# Reading a Three-Helix Minibinder Against a PTS EIIB Domain, One Mutation at a Time

The target is a PTS EIIB type-1 domain-containing protein from Actinomycetota, part of a family that helps bacteria import sugars. The binder is a 71-residue helical minibinder. Every structure and every outcome here was computed by modelling, not measured at the bench, so whether any of these designs really binds is unknown.

Target sequence: MPTRSRCAERGTHGIGWRARCARRGKKGEPVSFREVAEQVLQGLGGKDNIKSMEPCITRIRVQLNDPSKLDEGALKQAGAHGVMKMGGAIQVVMGTQSDNIEAEIRRVMDES

Starting binder: SEEEIDEMIEKIVKMADEGVSKKEVFRAVYNFVRKEERENGLPPRYVPDLYELADEYVEYEQEKREEDENQ

Structure prediction before any mutation:
Amino acid sequence: MPTRSRCAERGTHGIGWRARCARRGKKGEPVSFREVAEQVLQGLGGKDNIKSMEPCITRIRVQLNDPSKLDEGALKQAGAHGVMKMGGAIQVVMGTQSDNIEAEIRRVMDES
Amino acid sequence: SEEEIDEMIEKIVKMADEGVSKKEVFRAVYNFVRKEERENGLPPRYVPDLYELADEYVEYEQEKREEDENQ
């Protein structure tokens, strides 16, 4: 009988930023998405630097007012697999959780 | 599974950074998609997005590398 080392129905995934997010399966509202979202927002230069933002399946597409405030290292530390920079047009490759992270970024911005 | 999809995404970015050709990156995406559809059922929205990511990231890294070589 094949056995996994973890229960598939709980959806625990990976290590790193994913370990911080893996506990989201209990109530559906991730506390660790909040921490990631705050780190990503800081790496984008704060809410006043965001002209527009949209999720795209594996990425978050962002237009920045001042692209010099972008901190690519901070985005990678927050869990981004990569960052594409074309002037003020930024794509943050957060992977399969990009829509959840983008939604949480919006919540953080609305609360401040 | 989302873990396998995220591993493929990381692999795409890594291959592009290492200078792997777009053709070889697309082949890796194709092999992953076929395997994942067979084994786990890949949500169909990911298929075109993985190819788009591969296309855009490889071009992005190639342009960066060409700029560095011209300096």
């Amino acid at each position: 009988m094949p056995t996994r080392s973890r229960c598939a129905e709980r959806g625990t995934h990976g290590i790193g930023w994913r370990a911080r997010c893996a506990r989201r399966g209990k109530k559906g509202e991730p506390v660790s998405f909040r921490e990631v979202a705050e780190q990503v927002l800081q790496g984008l230069g704060g809410k006043d630097n965001i002209k527009s933002m949209e999720p795209c399946i594996t990425r978050i597409r962002v237009q920045l007012n001042d692209p010099s405030k972008l901190d690519e290292g901070a985005l990678k530390q927050a869990g981004a697999h990569g960052v594409m920079k074309m002037g003020g047009a930024i794509q943050v490759v957060m992977g399969t959780q990009s829509d959840n992270i983008e939604a949480e970024i919006r919540r953080v911005m609305d609360e401040s | 599974s989302e873990e396998e999809i995220d591993e493929m995404i990381e692999k795409i970015v890594k291959m592009a950074d290492e200078g792997v050709s777009k053709k070889e990156v697309f082949r890796a995406v194709y092999n992953f998609v076929r395997k994942e559809e067979r084994e786990n059922g890949l949500p169909p929205r990911y298929v075109p997005d993985l190819y788009e990511l591969a296309d855009e990231y490889v071009e992005y890294e190639q342009e960066k590398r060409e700029e560095d070589e011209n300096q």

Two binder helices do the touching. On helix 1, Glu2, Ile5 and Asp6 gather around the target's Thr96, with Glu2 also hydrogen-bonding to the target's Gln97. Further along, Ile9, Glu10 and Val13 rest against the target's His81, and Ile9 also reaches Thr58 and Gly95.

Helix 3 covers the other half. Arg45, Tyr46 and Asp49 sit over the target's Ile57. Asp49, Glu52 and Glu56 offer negative charge to the target's Arg59, and Glu52 also pairs with Arg61. Leu53 lies against the target's Val93, while Tyr57 and Tyr60 cover a strand that includes Met84 and Lys85.

Each step below mutates the baseline, the best design so far. Mutations are carried forward only when the result ranks higher.

## Step 1: R45I and E56A

Together these mutations make a far poorer predicted binder, and the baseline stays. In the baseline, Arg45 packs against the target's Ile57, while Glu56 forms a salt bridge with Arg59 and a hydrogen bond to Gln91. The model no longer settles on a dependable arrangement, so new contacts can't be read. Losing Glu56's negative charge beside an arginine may contribute, but the pair can't be separated.

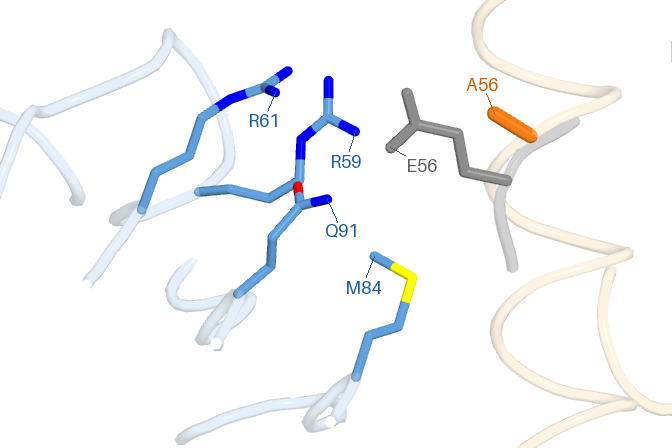
E56A laid onto the earlier design's pose, near the target's Arg59, Arg61, Met84 and Gln91 (old side chain gray, new one orange, target residues blue). In every panel, a dashed line is a polar contact in that particular model; the text counts only contacts that most of the models share.

## Step 2: D6Q, D49S and E56H

Predicted affinity decreases sharply, so the baseline is kept. Gln6 still hydrogen-bonds to the target's Thr96 and adds His81. Ser49 keeps hydrogen bonds to Thr58 and Arg59 but loses the salt bridge, and His56 only grazes Arg59, Met84 and Gln91. Glu52 also loses its salt bridge to Arg61. Removing two acids at once from the arginine-facing patch is a plausible cause.

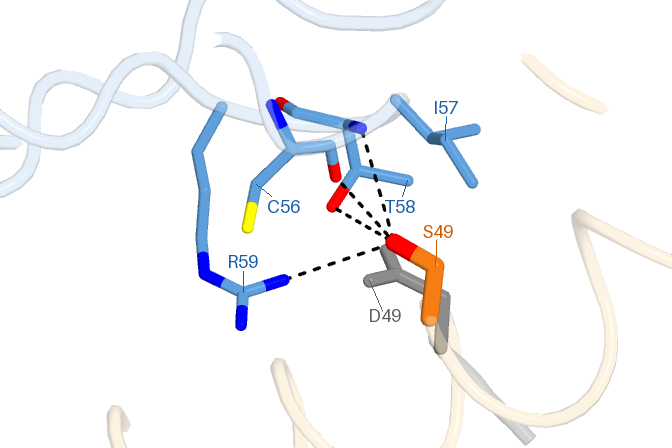
D49S beside the target's Cys56, Ile57, Thr58 and Arg59.

## Step 3: E10T, Y57I and Y60M

This trio ranks far lower, and the baseline doesn't move. Before the change, Glu10 lies against the target's His81. Tyr57 covers Gly82, Met84 and Val93 and hydrogen-bonds to the backbone of Val83; Tyr60 covers Met84 and Lys85 and hydrogen-bonds to the backbone of Lys85. Afterward the predicted pose is unreliable. Both tyrosines give up a polar hydroxyl, which may matter, though no single mutation can be blamed.

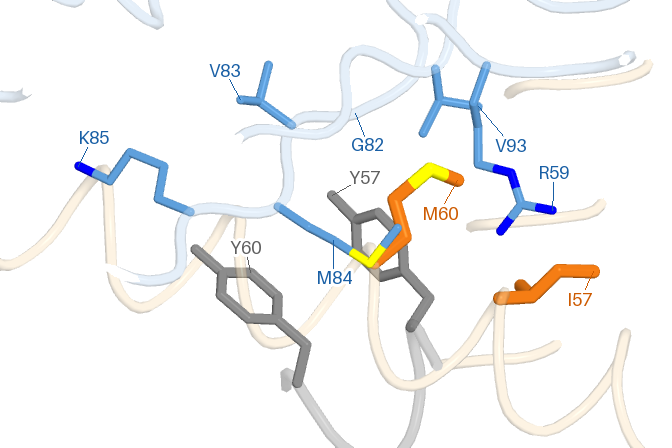
Y57I and Y60M laid onto the earlier design's pose, near the target's Arg59, Gly82, Val83, Met84, Lys85 and Val93.

## Step 4: E3S, D6T and D49V

Predicted affinity is essentially unchanged, so these mutations are not carried forward. Glu3 had only a marginal touch on the target's His13 and Gly14, and Ser3 has none that lasts. Thr6 has just slight contact with His81 and Thr96, far less than Asp6 had. Val49 keeps its packing on Ile57 and Thr58 but loses its link to Arg59. Elsewhere, Glu56 gains a salt bridge with Arg61 and Glu10 a hydrogen bond to His81, which may offset the losses.

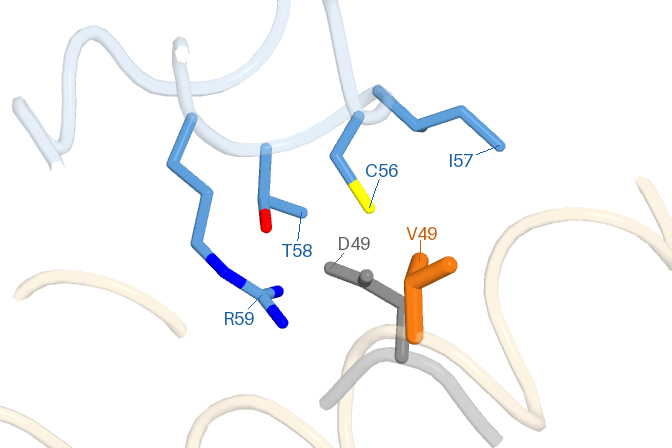
D49V beside the target's Cys56, Ile57, Thr58 and Arg59.

## Step 5: D6N, E52D and E56A

Again the predicted effect is close to nil, and the baseline remains. Asn6 reproduces all of Asp6's contacts with the target's Thr96. The shorter Asp52 only brushes Arg59, losing salt bridges to Arg59 and Arg61, while Ala56 swaps its polar contacts for packing on Met84. Asp49 is still present, so some negative charge remains near the arginines, perhaps enough to limit the damage. E56A also appeared in step 1, so its cost seems to depend on its company.

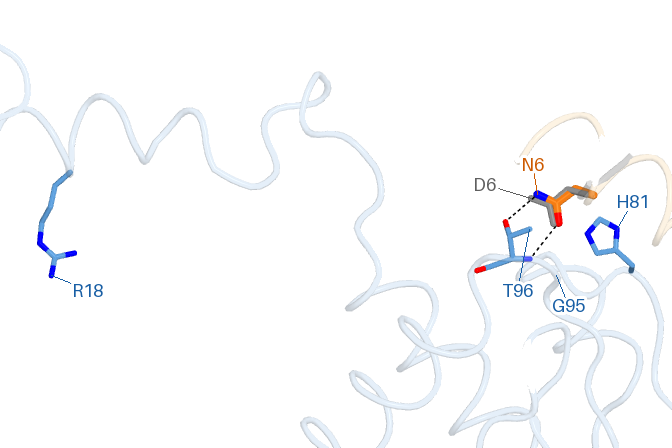
D6N near the target's Arg18, His81, Gly95 and Thr96.

## Step 6: E18A, Y51F and E63R

This version is a better predicted binder and becomes the new baseline, with all three mutations carried forward. The contacts explain little. Positions 18 and 51 don't steadily touch the target before or after. Arg63 makes only faint contact with the target's Met86, where Glu63 made none, and Tyr60 even loses its hydrogen bond to the backbone of Lys85. Which mutation helps is unresolved.

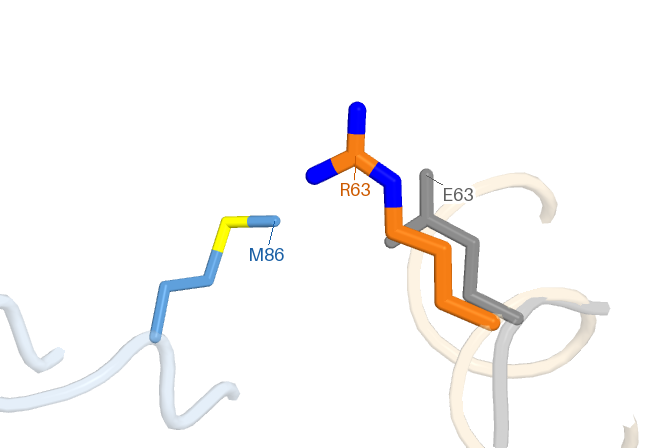
E63R beside the target's Met86.

## Step 7: E10A, R63E and E67A

The ranking hardly shifts, and the baseline stands. Ala10 still packs against the target's His81, so Glu10's charge may not be essential there. Glu63, a return to the original residue, touches Met86 as faintly as Arg63 did. Position 67 has no steady target contact either way. The result gives no sign that the charge at position 63 matters much, though the three mutations were tested together.

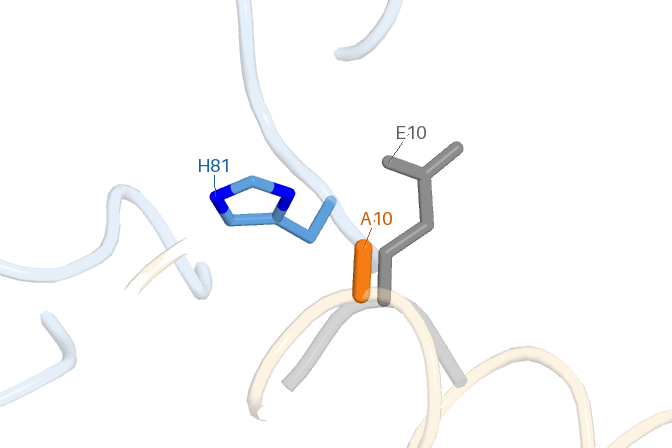
E10A beside the target's His81.

## Step 8: E2S, D6N and E66A

The predicted effect is strongly negative, and the baseline is retained. Glu2 had packed on the target's Thr96 and hydrogen-bonded to Gln97; Asp6 had held Thr96; Glu66 had no steady contact. No trustworthy pose survives to show what replaces them. D6N sat in a neutral combination in step 5, so the shorter, uncharged Ser2 is a reasonable suspect, but not a proven one.

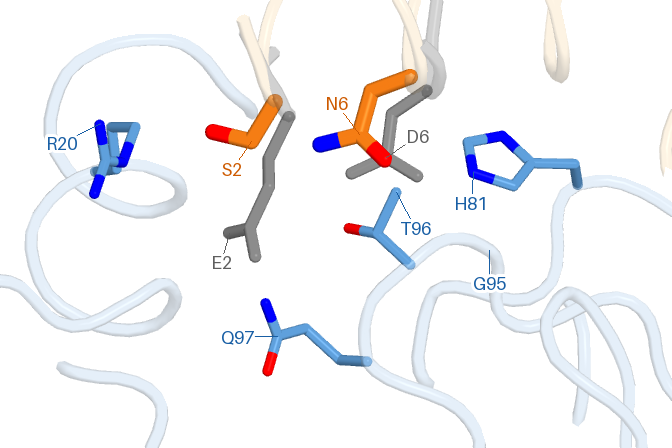
E2S and D6N laid onto the earlier design's pose, near the target's Arg20, His81, Gly95, Thr96 and Gln97.

## Step 9: D49A and D55S

The pair ranks higher, and both mutations join the baseline. Asp49 had packed on the target's Ile57 and Thr58, hydrogen-bonded to Thr58 and paired with Arg59; Ala49 keeps only the packing on Ile57. Position 55 has no steady target contact. Meanwhile Glu56 adds a salt bridge with Arg61, and Tyr60 regains its hydrogen bond to the backbone of Lys85. Perhaps a small nonpolar residue suits Ile57 while Glu56 supplies the charge, although D55S could also contribute.

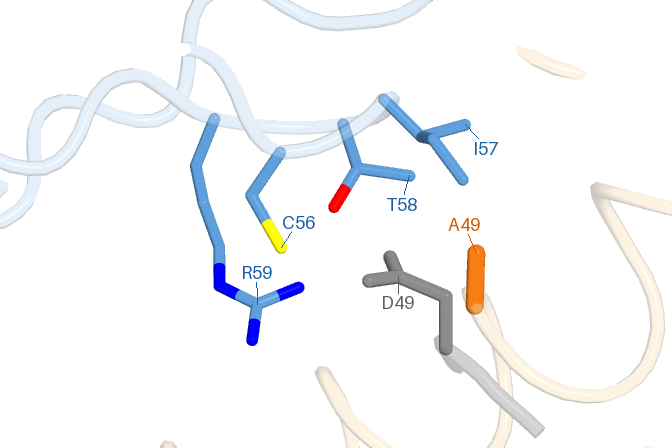
D49A beside the target's Cys56, Ile57, Thr58 and Arg59.

## Step 10: D6S, V13S and L53Y

Predicted affinity falls heavily, leaving the baseline in place. Ser6 keeps one hydrogen bond to the target's Thr96 but not the one to its backbone. Ser13 trades packing on His81 for a hydrogen bond to that residue's backbone. Tyr53 still packs on Val93 and adds Met84. Glu2, Ile9 and Tyr57 each lose a contact too. Replacing nonpolar Val13 with a polar residue may weaken the packing, but the mutations aren't isolated.

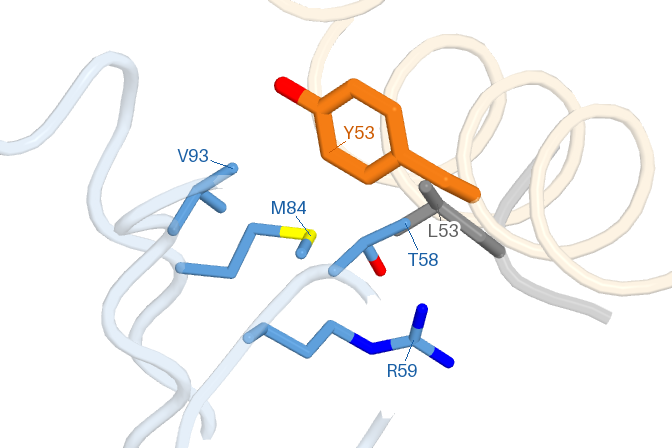
L53Y near the target's Thr58, Arg59, Met84 and Val93.

## Step 11: D6N and A49D

This is a plainly poorer predicted binder, so the baseline holds. Asn6 again keeps every contact Asp6 made with the target's Thr96. Asp49, the original residue restored, recovers packing on Ile57 and Thr58, a hydrogen bond to Thr58 and a salt bridge with Arg59. More contacts, lower rank: the contact list doesn't explain it. The result is consistent with alanine being favored at 49, though D6N came along.

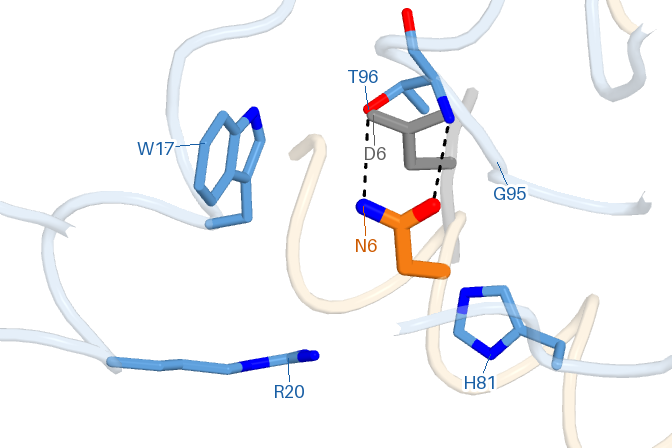
D6N near the target's Trp17, Arg20, His81, Gly95 and Thr96.

## Step 12: E2D, E10D and L53D

The trio ranks clearly lower, and the baseline persists. Asp2 still packs on the target's Thr96 but loses the hydrogen bond to Gln97. Asp10 keeps its packing on His81 and adds a hydrogen bond. Asp53 gives up Val93 for a hydrogen bond to Thr58 and a salt bridge with Arg59. Putting a charge where a nonpolar side chain covered Val93 is a likely cost that the new salt bridge doesn't repay.

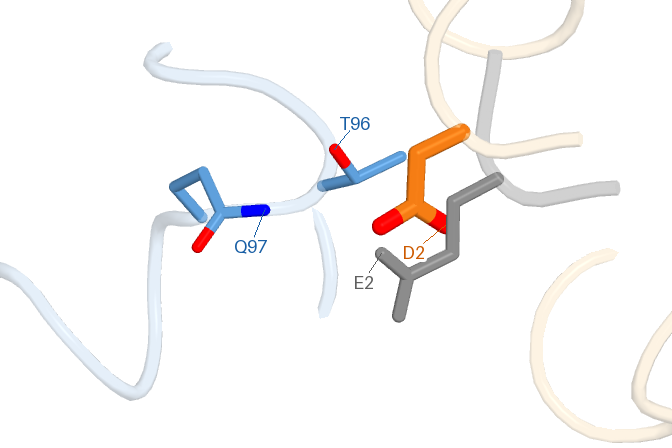
E2D near the target's Thr96 and Gln97.

## Step 13: V13I, Y57I and R63E

Predicted affinity barely changes, so the baseline is kept. Ile13 holds the target's His81 and reaches Val93 as well. Ile57 retains only Met84, losing Gly82, Val93 and the hydrogen bond to the backbone of Val83. Glu63 weakens the contact with Met86, and Glu10 lets go of His81. The extra nonpolar contact from Ile13 may balance some of these losses.

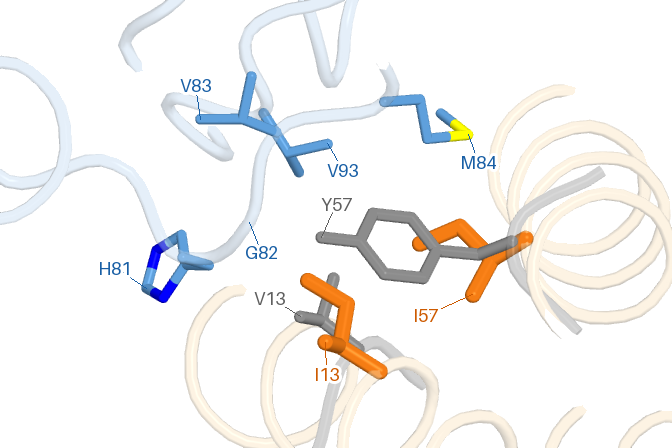
V13I and Y57I near the target's His81, Gly82, Val83, Met84 and Val93.

## Step 14: E2Y, A49Y and Y57W

These mutations produce a far poorer predicted binder, and the baseline stays. Tyr2 packs on the target's Thr96 without the hydrogen bond to Gln97. Tyr49 covers Cys56 and Ile57. Trp57 packs broadly on Gly82, Val83, Met84 and Val93 but loses the hydrogen bond to the backbone of Val83. Ile9 and Val13 both lose His81, and Arg45 loses Ile57. Three bulkier side chains may be crowding their neighbors.

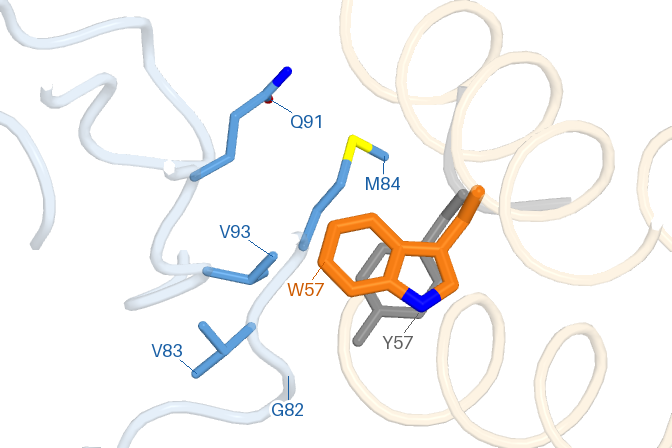
Y57W near the target's Gly82, Val83, Met84, Gln91 and Val93.

## Step 15: D6F, E52S and E56R

The predicted effect is severely negative, and nothing is carried forward. In the baseline, Asp6 hydrogen-bonds to the target's Thr96, Glu52 lightly touches Arg59, and Glu56 bridges Arg59 and Arg61 while hydrogen-bonding to Gln91. The mutated version yields no reliable pose. Arg56 would bring positive charge to a positively charged patch, so repulsion is a plausible contributor.

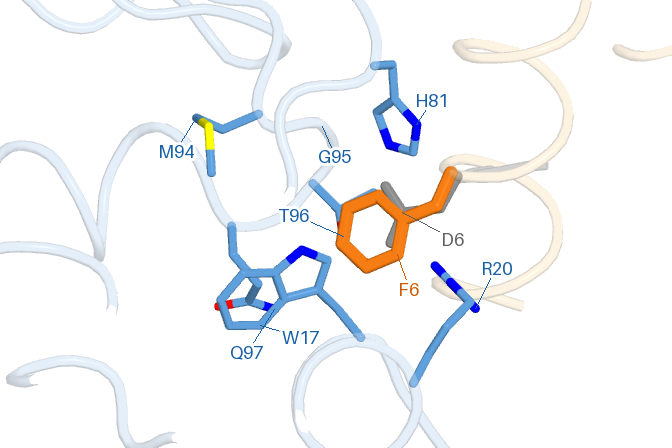
D6F laid onto the earlier design's pose, near the target's Trp17, Arg20, His81, Met94, Gly95, Thr96 and Gln97.

## Step 16: R45E and Y57R

Predicted affinity drops by a large margin, and the baseline survives. Glu45 still packs on the target's Ile57. Arg57 keeps the hydrogen bond to the backbone of Val83 and packing on Met84, but loses Gly82 and Val93. A charged side chain probably suits this largely nonpolar patch less well than tyrosine does, though R45E may share the blame.

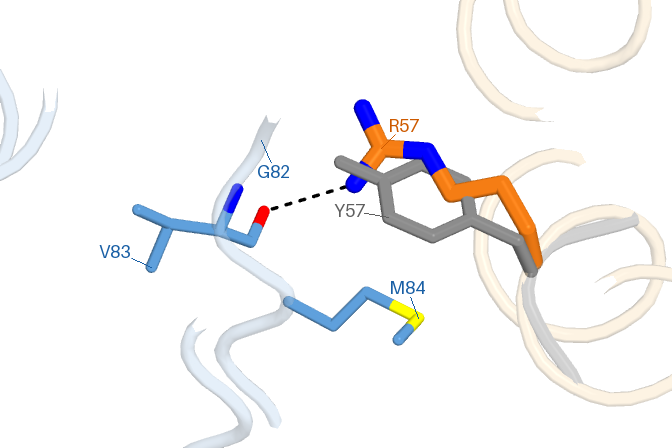
Y57R near the target's Gly82, Val83 and Met84, with the old binder laid onto the new pose.

## Step 17: I9L and L53R

This pair ranks far below the baseline, which is unchanged. Ile9 had packed on the target's Thr58, His81 and Gly95, and Leu53 on Val93; the new pose is too uncertain to interpret. I9L is a mild swap between nonpolar residues, whereas L53R places a positive charge near Val93 and Arg59. The latter looks the likelier problem, but the test doesn't separate them.

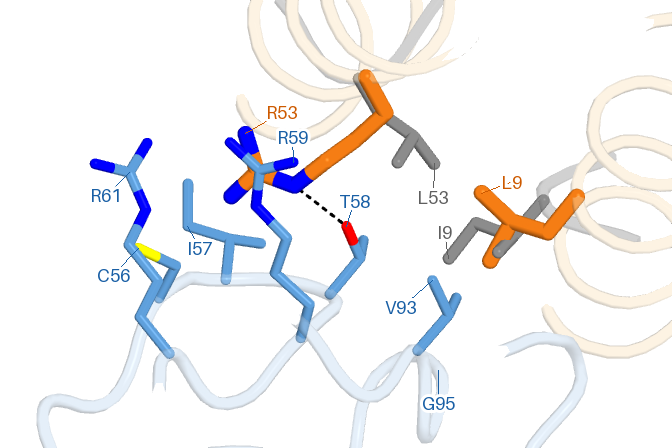
I9L and L53R near the target's Cys56, Ile57, Thr58, Arg59, Arg61, Val93 and Gly95.

## Step 18: I5L and D6E

The two designs rank about level, so the baseline remains. Leu5 packs on the target's Thr96 just as Ile5 did. The longer Glu6 keeps its hydrogen bonds to Thr96, adds one to His81 and forms a salt bridge with Arg20. Against that, Ile9 loses His81 and Tyr46 loses Thr96. Gains and losses may roughly cancel.

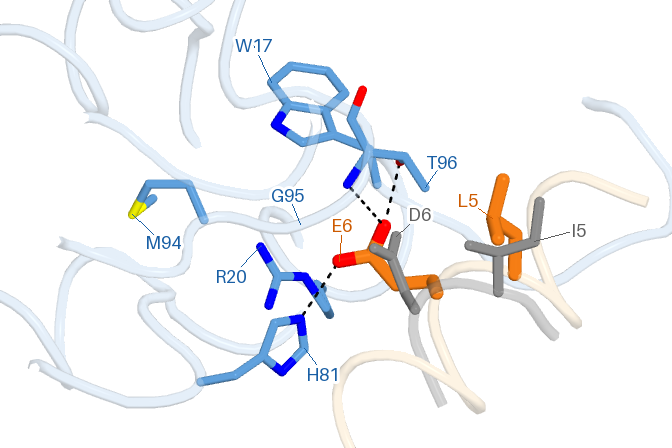
I5L and D6E near the target's Trp17, Arg20, His81, Met94, Gly95 and Thr96.

## Step 19: D6W and E10N

This combination is a poorer predicted binder, by a plain margin, and is not carried forward. Trp6 abandons the target's Thr96, packing on Arg24 and His81 and hydrogen-bonding to His81. Asn10 keeps its packing on His81 and adds a hydrogen bond. A large aromatic side chain may be a poor match for the polar spot that Asp6 fills.

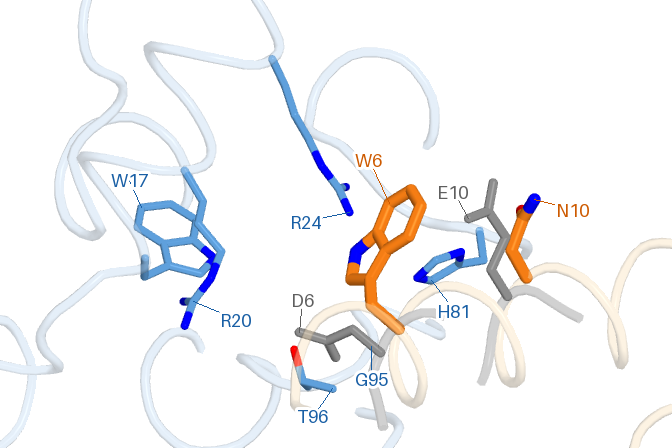
D6W and E10N near the target's Trp17, Arg20, Arg24, His81, Gly95 and Thr96.

## The overall best design

The best design is the baseline set in step 9: the starting binder plus E18A, Y51F, E63R, D49A and D55S. It is a better predicted binder than the start, and its modelled interface is confident.

Final binder: SEEEIDEMIEKIVKMADAGVSKKEVFRAVYNFVRKEERENGLPPRYVPALFELASEYVEYEQRKREEDENQ

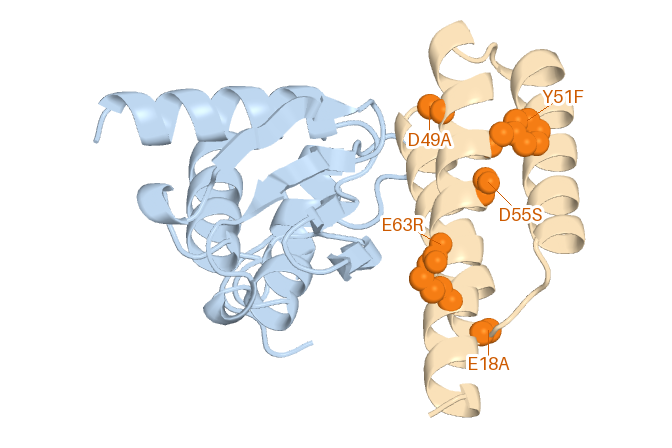
The whole final complex, with the target in pale blue, the binder in pale orange and the side chains that differ from the start as orange spheres.

## What this target wants from a binder

At the target's Thr96 and Gln97, the predictions favor polar side chains of modest size. Asp6 works well; Asn, Thr and Glu appear in neutral combinations, while Phe and Trp appear only in losing ones. Glu2 is best left alone, since every set that changes it ranks lower.

Around the target's His81, keep nonpolar residues at 9 and 13. Isoleucine is tolerated at 13, while serine there belongs to a losing set. Position 10 is more forgiving, with alanine accepted.

Near the target's Ile57, a small nonpolar residue at 49 looks favorable, and tyrosine there is a risk. Arg45 is worth keeping, as both sets that replace it fall far.

Facing the target's Arg59 and Arg61, keep negative charge, chiefly through Glu56. Its loss is sometimes tolerated, but avoid stripping several acids at once or introducing arginine.

Over the target's Val93 and Met84, Leu53 and Tyr57 are the safest choices. Every set that changes Leu53 loses rank, including those that bring in charge. Isoleucine at 57 gives mixed results, while arginine and tryptophan come with large losses. Tyr60 was changed only once, in a losing set, so keeping it is the cautious choice.

Finally, contact counts can mislead: D49A gives up contacts in a set that ranks higher. Because most mutations were tested in groups, these are predicted preferences to test singly, not settled rules.